User: The target is a rhodanese-like domain-containing protein from Marivivens.

Target sequence: MFQMLRSAMTPAAPANRVTVQDAIAKSKTDEVVVIDVRDISEIKASGMAEGAVHVPLATLQMKANPSSPECLDVFKSGKPVAVYCAAGGRAGMAVQALQGFGYDAHNIGGFGHWAQAGGPVRR

Starting minibinder: SESIFELLSRQIEKFFEVLRENDYEGDLRFYKQQYEIRKKKGEEALFRLVINMHKDAAGLFPDFDRLFKEFLEELEKQ

This is the structural model for those sequences.
């Protein structure tokens, strides 16, 4: 137990981490790809980050795999990828998959974090 | 007298209640699926789920952060 807790509580290495604040700033200058991995019903209820691309988690492996003919052009831009969902759980899984493909992917949490930080929203 | 498995399961249910109360239905559904999978894989897998859930939700509501602090305190008693 203590080894699992210690490992889980170890701070992430200092990295070029894109925070939600960084993603908001970078989105204004088109320097980041923002991905919303929620279901469409959640987006209809709350709106989404302005400029974000909707890629439901269930389709992400296919849409982001650079070897797939269905890979979206947004993933080919070379920009960092900032991912959110409602509370961050689905975004974390998405980031792991994206990192496995070699993308510079970052979990920026949930739509609430984006909105709390003053991120622009569209309906 | 509570086992580690029971402690982890109770923590996950508390986390589910906060998600439900704040209308996080998509994440609630996602974590419930993860919980069923992790229960079958054992105590370590379930522990990692608990940690990841709280790291993910950090900062959304004070209730999530408070819940995690209380969990760590209970874990120290084991």
């Amino acid at each position: 137990m203590f080894q699992m807790l210690r490992s889980a509580m170890t701070p992430a290495a200092p990295a070029n981490r894109v925070t939600v604040q960084d993603a908001i700033a970078k989105s204004k200058t088109d320097e980041v790809v923002v991905i919303d991995v929620r279901d469409i019903s959640e987006i209809k209820a709350s709106g989404m980050a302005e400029g974000a691309v909707h890629v439901p988690l269930a389709t992400l492996q296919m849409k982001a795999n650079p070897s797939s003919p269905e890979c979206l052009d947004v993933f080919k831009s070379g920009k960092p990828v900032a991912v959110y969902c409602a509370a961050g759980g689905r975004a974390g899984m998405a980031v792991q998959a994206l990192q496995g493909f070699g993308y510079d992917a970052h979990n920026i949490g949930g739509f609430g974090h984006w909105a709390q930080a003053g991120g622009p929203v569209r309906r | 007298s509570e086992s580690i498995f029971e402690l982890l399961s109770r923590q996950i249910e508390k986390f589910f209640e906060v998600l439900r109360e704040n209308d996080y239905e998509g994440d609630l559904r996602f974590y419930k699926q993860q919980y069923e999978i992790r229960k079958k894989k054992g105590e370590e897998a379930l522990f990692r789920l608990v940690i990841n859930m709280h790291k993910d939700a950090a900062g959304l509501f004070p209730d999530f952060d408070r819940l995690f602090k209380e969990f760590l305190e209970e874990l120290e008693k084991q």

Reply: All structures and effects on binding here are a prediction model's presumably reasonable guesses, not measurements.

User: The binder's Asp27 rests on target Ala86 and Ala87, hydrogen-bonds to the Ala87 backbone and forms a salt bridge with Arg90. Binder Phe30 lies against target Gly89, Arg90 and Met93. Is D27Y+F30P likely to strengthen binding?

Reply: No, it probably weakens it. No reliable bound arrangement emerges. Tyrosine removes the charge facing Arg90, and proline may disrupt the binder's second helix, so either could be responsible. The starting design remains the baseline.

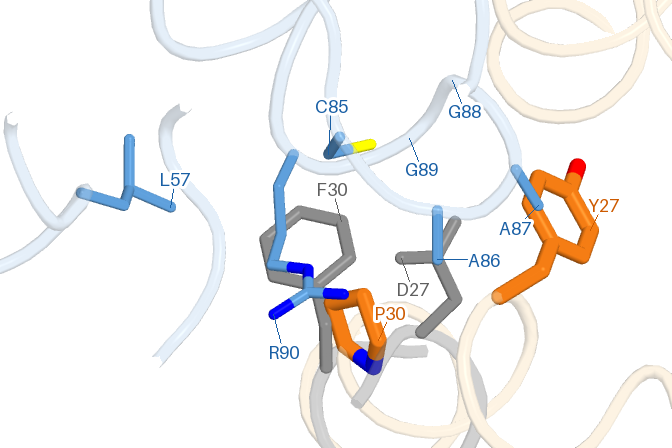
D27Y+F30P laid onto the earlier pose near target Ala87 and Arg90, with old side chains gray, new ones orange and target residues blue. These views use one predicted model apiece and draw its polar contacts as dashes; the discussion ignores those that don't recur across predictions.

User: Phe15, in the binder's first helix, has no lasting contact with the target. How would you rate F15M?

Reply: Beneficial, most likely. Met15 makes no steady contact either, but binder Ala57 gains a backbone-to-backbone hydrogen bond with target Ala87. The effect may be indirect, through the binder's own packing. Met15 joins the baseline.

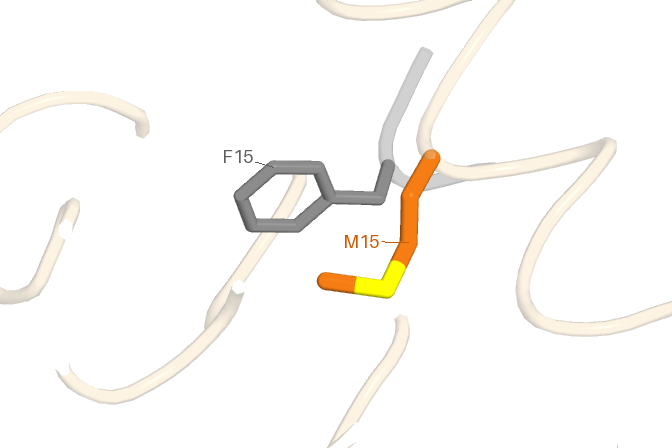
F15M, with no target residue near enough to draw.

User: Binder Tyr31 touches target Gly89, a helical turn from the binder's Asp27 and its salt bridge. Would you expect D27W+Y31N to destabilise the complex?

Reply: Yes, the complex is likely much destabilised. The variant cannot be placed with confidence. Tryptophan may be too bulky where a small acid sat, while asparagine offers less packing surface than tyrosine.

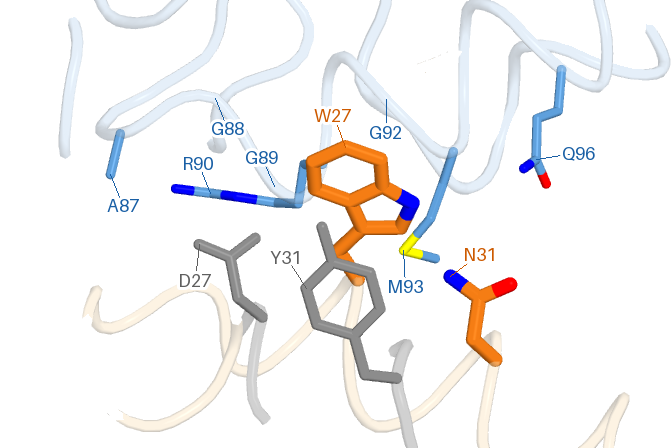
D27W+Y31N beside target Ala87, Gly89, Arg90 and Met93.

User: Binder Asp27 and Phe30 both contact target Arg90. With D27W+F30W, would you predict a stronger or weaker binder?

Reply: Much weaker, by prediction, with no dependable pose. Two tryptophans on one helix face could crowd the target, and the acid that pairs with Arg90 is gone.

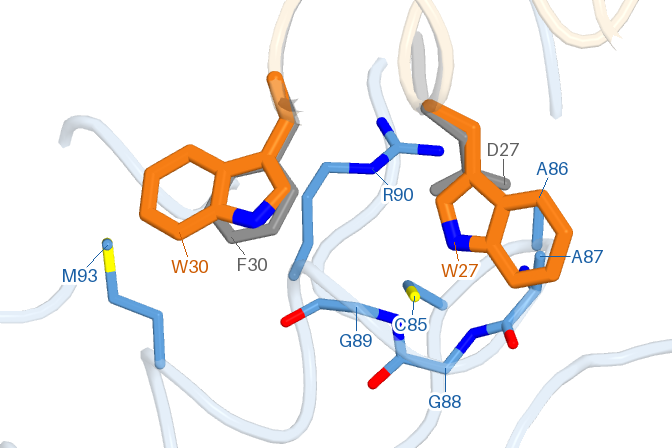
D27W+F30W overlaid on the earlier pose, with target Ala87, Arg90 and Met93.

User: In the binder's third helix, Ile51 touches target Ala8, and Ala57 has that backbone bond to target Ala87. Is I51T+A57N predicted to lose affinity?

Reply: Yes, a large loss is predicted, and the docking becomes uncertain. Both replacements add polarity, which might weaken the hydrophobic contact with Ala8 or unsettle the helix.

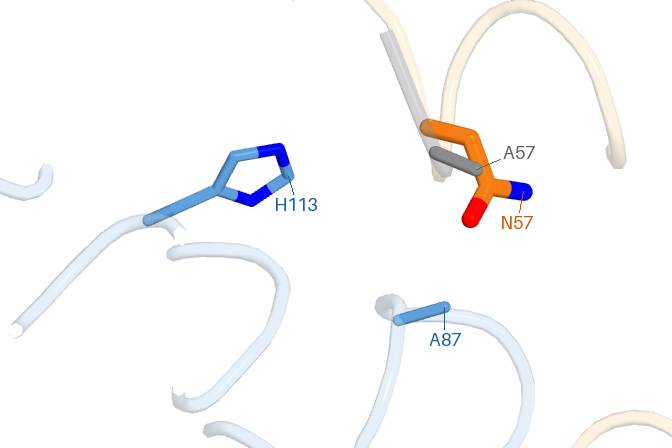
A57N near target Ala87 and His113.

User: Binder Phe47 covers target Met4, Leu5 and Ala8, while binder Leu60 nestles against target Ala87, Gly112 and His113. Is F47L+L60Y likely to strengthen binding?

Reply: No, it probably weakens it greatly. There are no trustworthy new contacts to read. Leucine may underfill the first site, or tyrosine overfill the second.

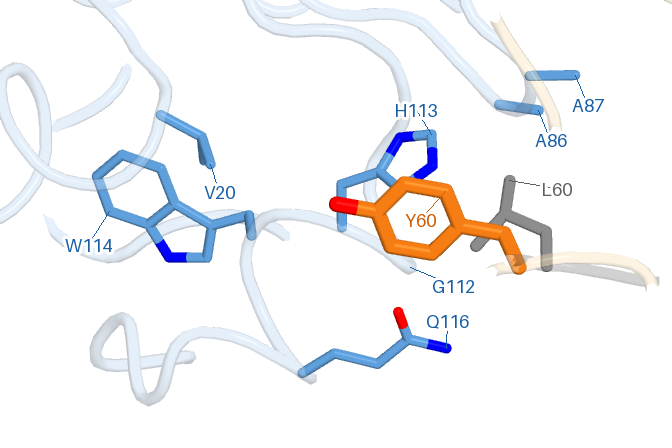
L60Y superimposed on the earlier pose, by target Ala87, Gly112 and His113.

User: Binder Tyr24 leans on target Ala86 and Ala87, and binder Phe47 on the target's N-terminal helix. Rate Y24R+F47Y as a modification.

Reply: Very harmful, most likely, and the binding mode is unresolved. Arginine may bring positive charge too near target Arg90, and the hydroxyl of Tyr47 may suit its hydrophobic surroundings poorly.

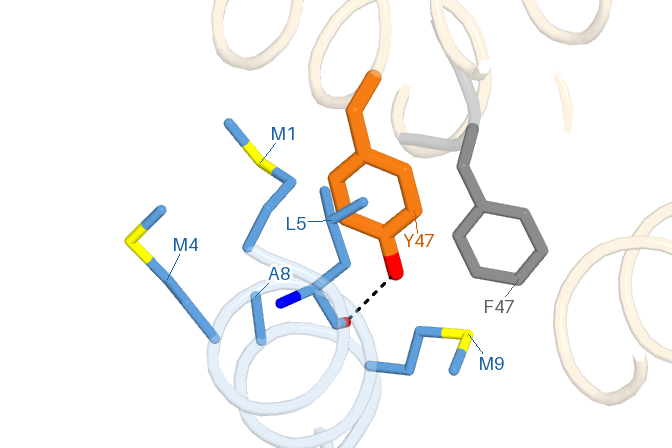
F47Y among target Met4, Leu5 and Ala8.

User: Would you expect F30W alone, changing the binder ring that lies on target Gly89, Arg90 and Met93, to destabilise the complex?

Reply: Yes, it is likely strongly destabilised, with no convincing pose. This step isolates one replacement, and it suggests that being aromatic is not enough: the space seems to fit phenylalanine but not the larger indole.

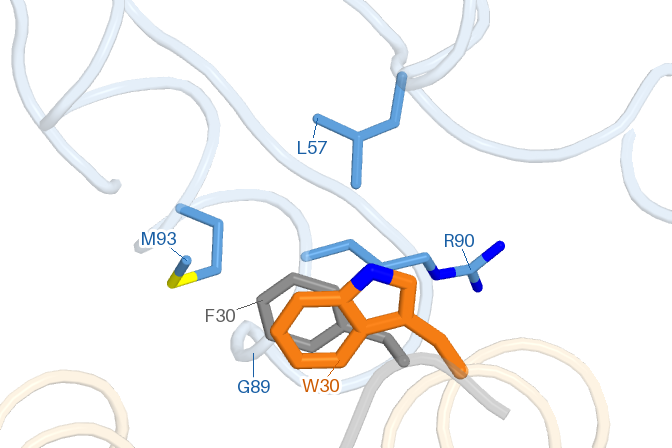
F30W with target Leu57, Gly89, Arg90 and Met93.

User: Binder Asp56 touches target Gly88, and the backbone of binder Ala58 hydrogen-bonds to target His113. Would you expect D56N+A58Q to give a stronger or weaker binder?

Reply: Stronger, as modelled. Asn56 and Gln58 keep those contacts. Binder Phe30 now reaches target Leu57 and binder Lys55 bonds to the target's Ala8 backbone, though binder Gly59 loses its backbone bond to target Gln116. A neutral amide may be easier to bury against Gly88 than an acid, but glutamine could also contribute. Both enter the baseline.

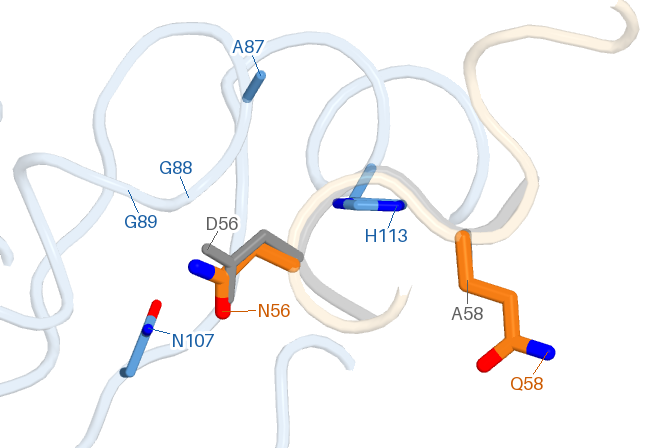
D56N+A58Q beside target Gly88 and His113.

User: Binder Asp27 still pairs with target Arg90, and binder Asn56 meets target Gly88. Is D27L+N56D expected to lose affinity?

Reply: Yes, predicted affinity falls sharply, and the binder has no clear placement. Leucine is close to aspartate in shape but cannot make its polar bonds. Restoring Asp56 may also undo part of the previous gain.

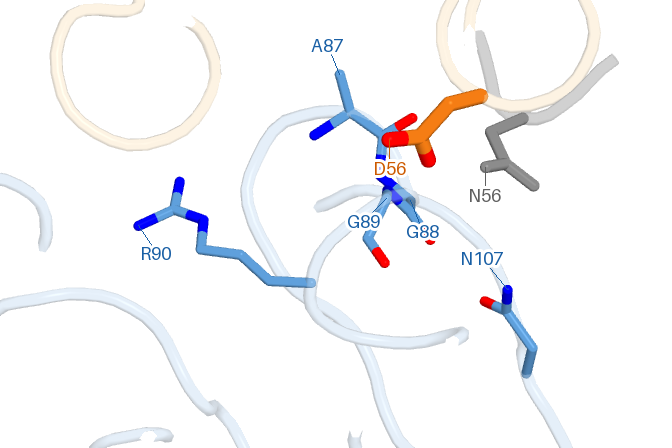
N56D laid onto the earlier pose near target Gly88 and Asn107.

User: Phe68, in the binder's fourth helix, only grazes target Leu5. Is F68L likely to strengthen binding?

Reply: No, it is probably neutral. Leu68 settles against target Leu5 and Met9, and binder Ile4 and Phe71 pick up target Met1 and Leu5, respectively. The added contacts do not explain the flat result. The baseline keeps Phe68.

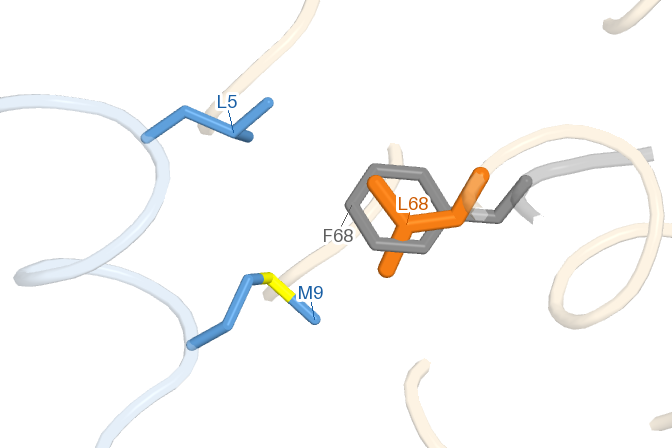
F68L next to target Leu5 and Met9.

User: Binder Tyr31 sits on target Gly89, and binder Leu75 on target Phe2. How do you rate Y31W+L75D?

Reply: Most likely very harmful. No well-defined complex results. Tryptophan may not fit so near the target's backbone, and aspartate puts a charge where there was a hydrophobic contact.

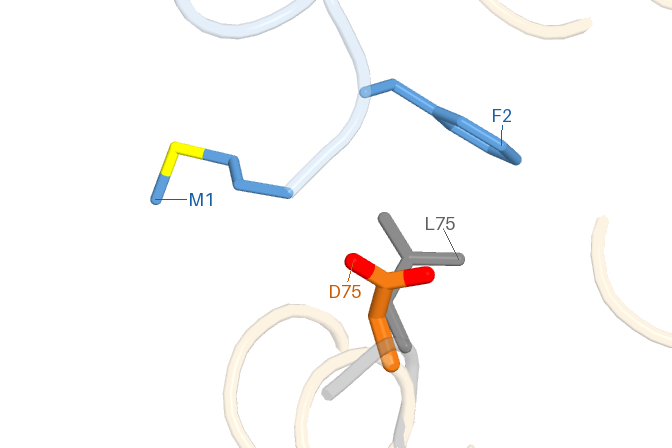
L75D overlaid on the earlier pose beside target Met1 and Phe2.

User: Binder Ala57 now just brushes target Ala87 and His113, and binder Phe61 touches that same alanine. Would you expect A57L+F61Y to destabilise the complex?

Reply: Yes, it is likely destabilised. Binder Leu57 contacts target Ala87 and Gly88, while binder Tyr61 touches Ala87 and His113 and bonds to the Ala87 backbone. The pose shifts, giving binder Asp27 bonds to the target backbone at Gly89 and Arg90, and moving binder Asn56 from target Gly88 to Gly92. However, binder Phe30 leaves Gly89, and binder Gln58 loses its bond to His113. The added bulk seems to displace contacts worth more than those it creates.

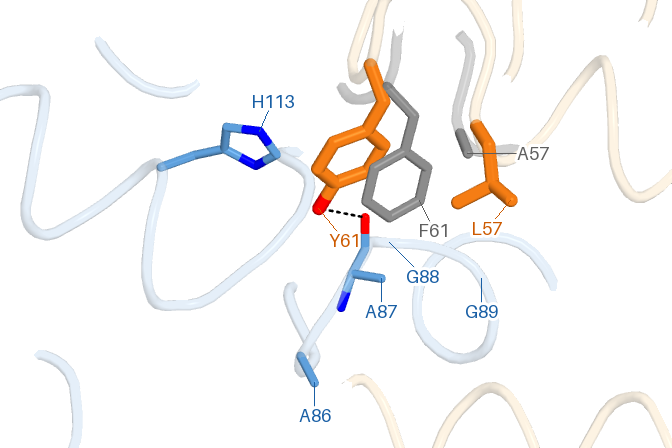
A57L+F61Y near target Ala87, Gly88 and His113, with the old binder laid onto the new pose.

User: Binder Glu44 lies against target Met4, and binder Asp27 bonds to target Ala87 and Arg90. Would you predict D27N+E44V to bind more strongly or more weakly?

Reply: Far more weakly, according to the prediction, which offers no credible pose. Asparagine keeps aspartate's size without its charge, hinting that the charge matters. Valine is also a poor helix former and may share the blame.

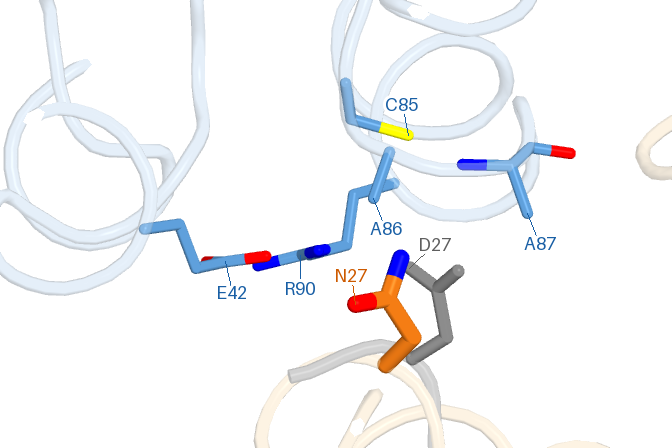
D27N superimposed on the earlier pose, with target Glu42, Ala87 and Arg90.

User: Starting from those same contacts of binder Asp27 and Glu44, is D27E+E44M predicted to lose affinity?

Reply: No, it is predicted to gain a great deal. Glu27 keeps the salt bridge to target Arg90 and hydrogen-bonds to the backbones of Ala86, Ala87, Gly89 and Arg90. Met44 stays on target Met4, while binder Lys55 loses its bond to target Ala8.

The extra methylene probably carries the carboxylate deeper into the target's loop, where backbone amides can cradle a negative charge. Methionine may also be a better hydrophobic partner for Met4, so the credit cannot be assigned. Both join the baseline.

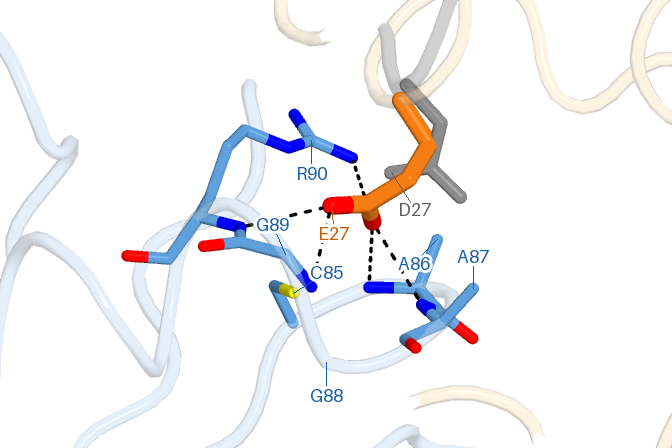
D27E at the target segment from Cys85 to Arg90.

User: Binder Met44 contacts target Met4, and Gly59, in a binder loop, hardly reaches target Gln116. Is M44E+G59E likely to strengthen binding?

Reply: No, it probably weakens it severely. The pose is uncertain even with Glu27 present. The loop may need glycine's backbone freedom, or the loss of methionine's packing may be costly.

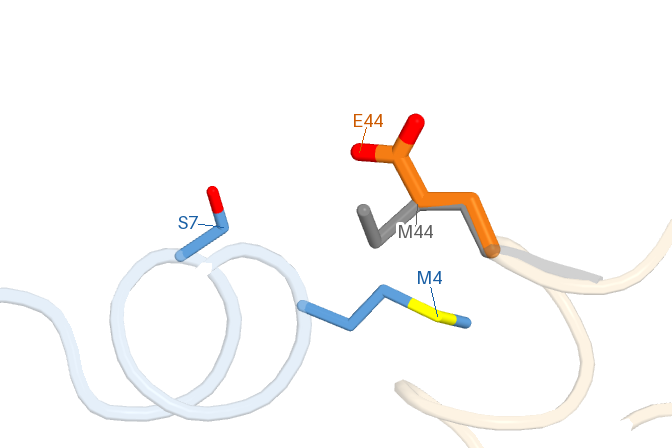
M44E laid onto the earlier pose by target Met4 and Ser7.

User: Binder Glu27 grips the target backbone between Ala86 and Arg90, and binder Phe47 spans target Met4, Leu5 and Ala8. Rate E27D+F47L.

Reply: Very harmful, most likely. Asp27 retains the salt bridge, but of the backbone bonds only that to Ala87 survives, and it sits near the like-charged target Glu42. Leu47 touches target Met1 instead of the helix, and binder Phe61 gains contact with Ala87. Shorter reach at either replaced position could explain the loss.

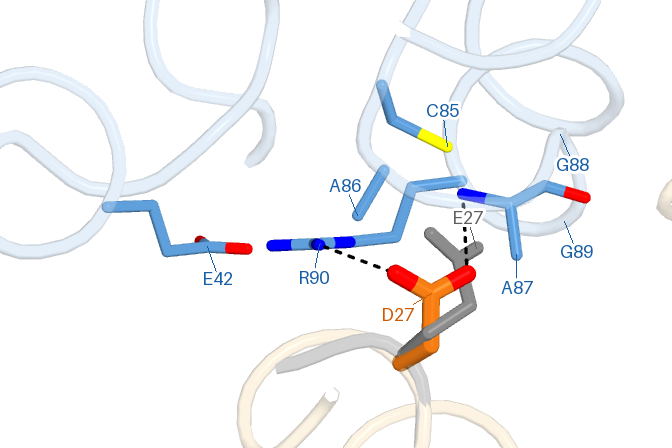
E27D with target Glu42, Ala87 and Arg90.

User: Ile4, in the binder's first helix, touches target Met1, and Leu60, in a binder loop, lies against target Ala87, Gly112 and His113. Would you expect I4Y+L60T to destabilise the complex?

Reply: Yes, it is likely greatly destabilised, and the binder's position cannot be pinned down. The smaller, more polar threonine may fail to cover the patch that leucine fills, or tyrosine may be too bulky beside Met1.

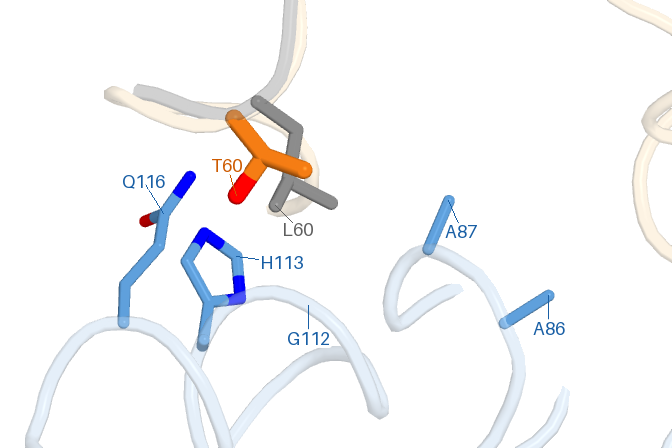
L60T overlaid on the earlier pose near target Ala87, Gly112 and His113.

User: Binder Ile51 rests on target Ala8, and binder Glu27 has its network of backbone bonds. With E27D+I51V, would you predict a stronger or weaker binder?

Reply: Weaker, by a wide predicted margin. Asp27 again keeps the salt bridge and the Ala87 bond, loses the other backbone bonds and lies near target Glu42. Val51 contacts target Met9, and binder Ala57 regains its backbone bond to Ala87. The recurring pattern points toward the shortened acid, though valine may contribute.

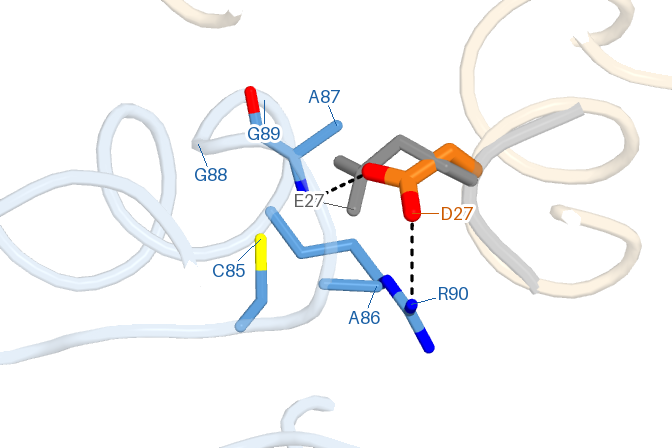
E27D beside target Ala86, Ala87, Gly89 and Arg90.

User: Which design comes out best overall?

Reply: The baseline carrying F15M+D27E+E44M+D56N+A58Q. It is predicted to bind far better than the start, and its interface is modelled with confidence.

Final sequence: SESIFELLSRQIEKMFEVLRENDYEGELRFYKQQYEIRKKKGEMALFRLVINMHKNAQGLFPDFDRLFKEFLEELEKQ

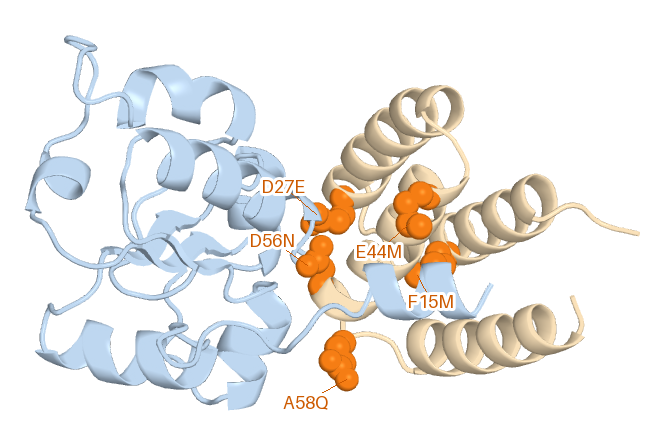
The whole final complex, with the target pale blue, the binder pale orange and side chains that differ from the start as orange spheres.

User: What does this target want from a binder?

Reply: At the target's Ala86 to Arg90 segment, the predictions favor glutamate at binder position 27, an acid long enough to engage the backbone while pairing with Arg90. Around it, the binder's aromatic Tyr24, Phe30 and Tyr31 supply packing, and its Arg29 pairs with target Asp39.

Along the target's N-terminal stretch, they favor hydrophobic binder residues: Met44, Phe47 and Ile51, supported by Ile4, Leu72 and Leu75. Near target Gly88 and His113, they favor the binder's neutral Asn56 and Gln58 together, with Gly59 and Leu60 retained. Binder Met15 appears to help indirectly, and position 68 accepts phenylalanine or leucine.

The clearest thing to avoid is tryptophan at position 30. With less certainty, because the replacements come in pairs, the predictions also disfavor shortening or neutralising the acid at 27, enlarging 31, 57 or 60, and making the hydrophobic contacts smaller or more polar. Extra contacts alone do not ensure better predicted binding, particularly when they shift the pose.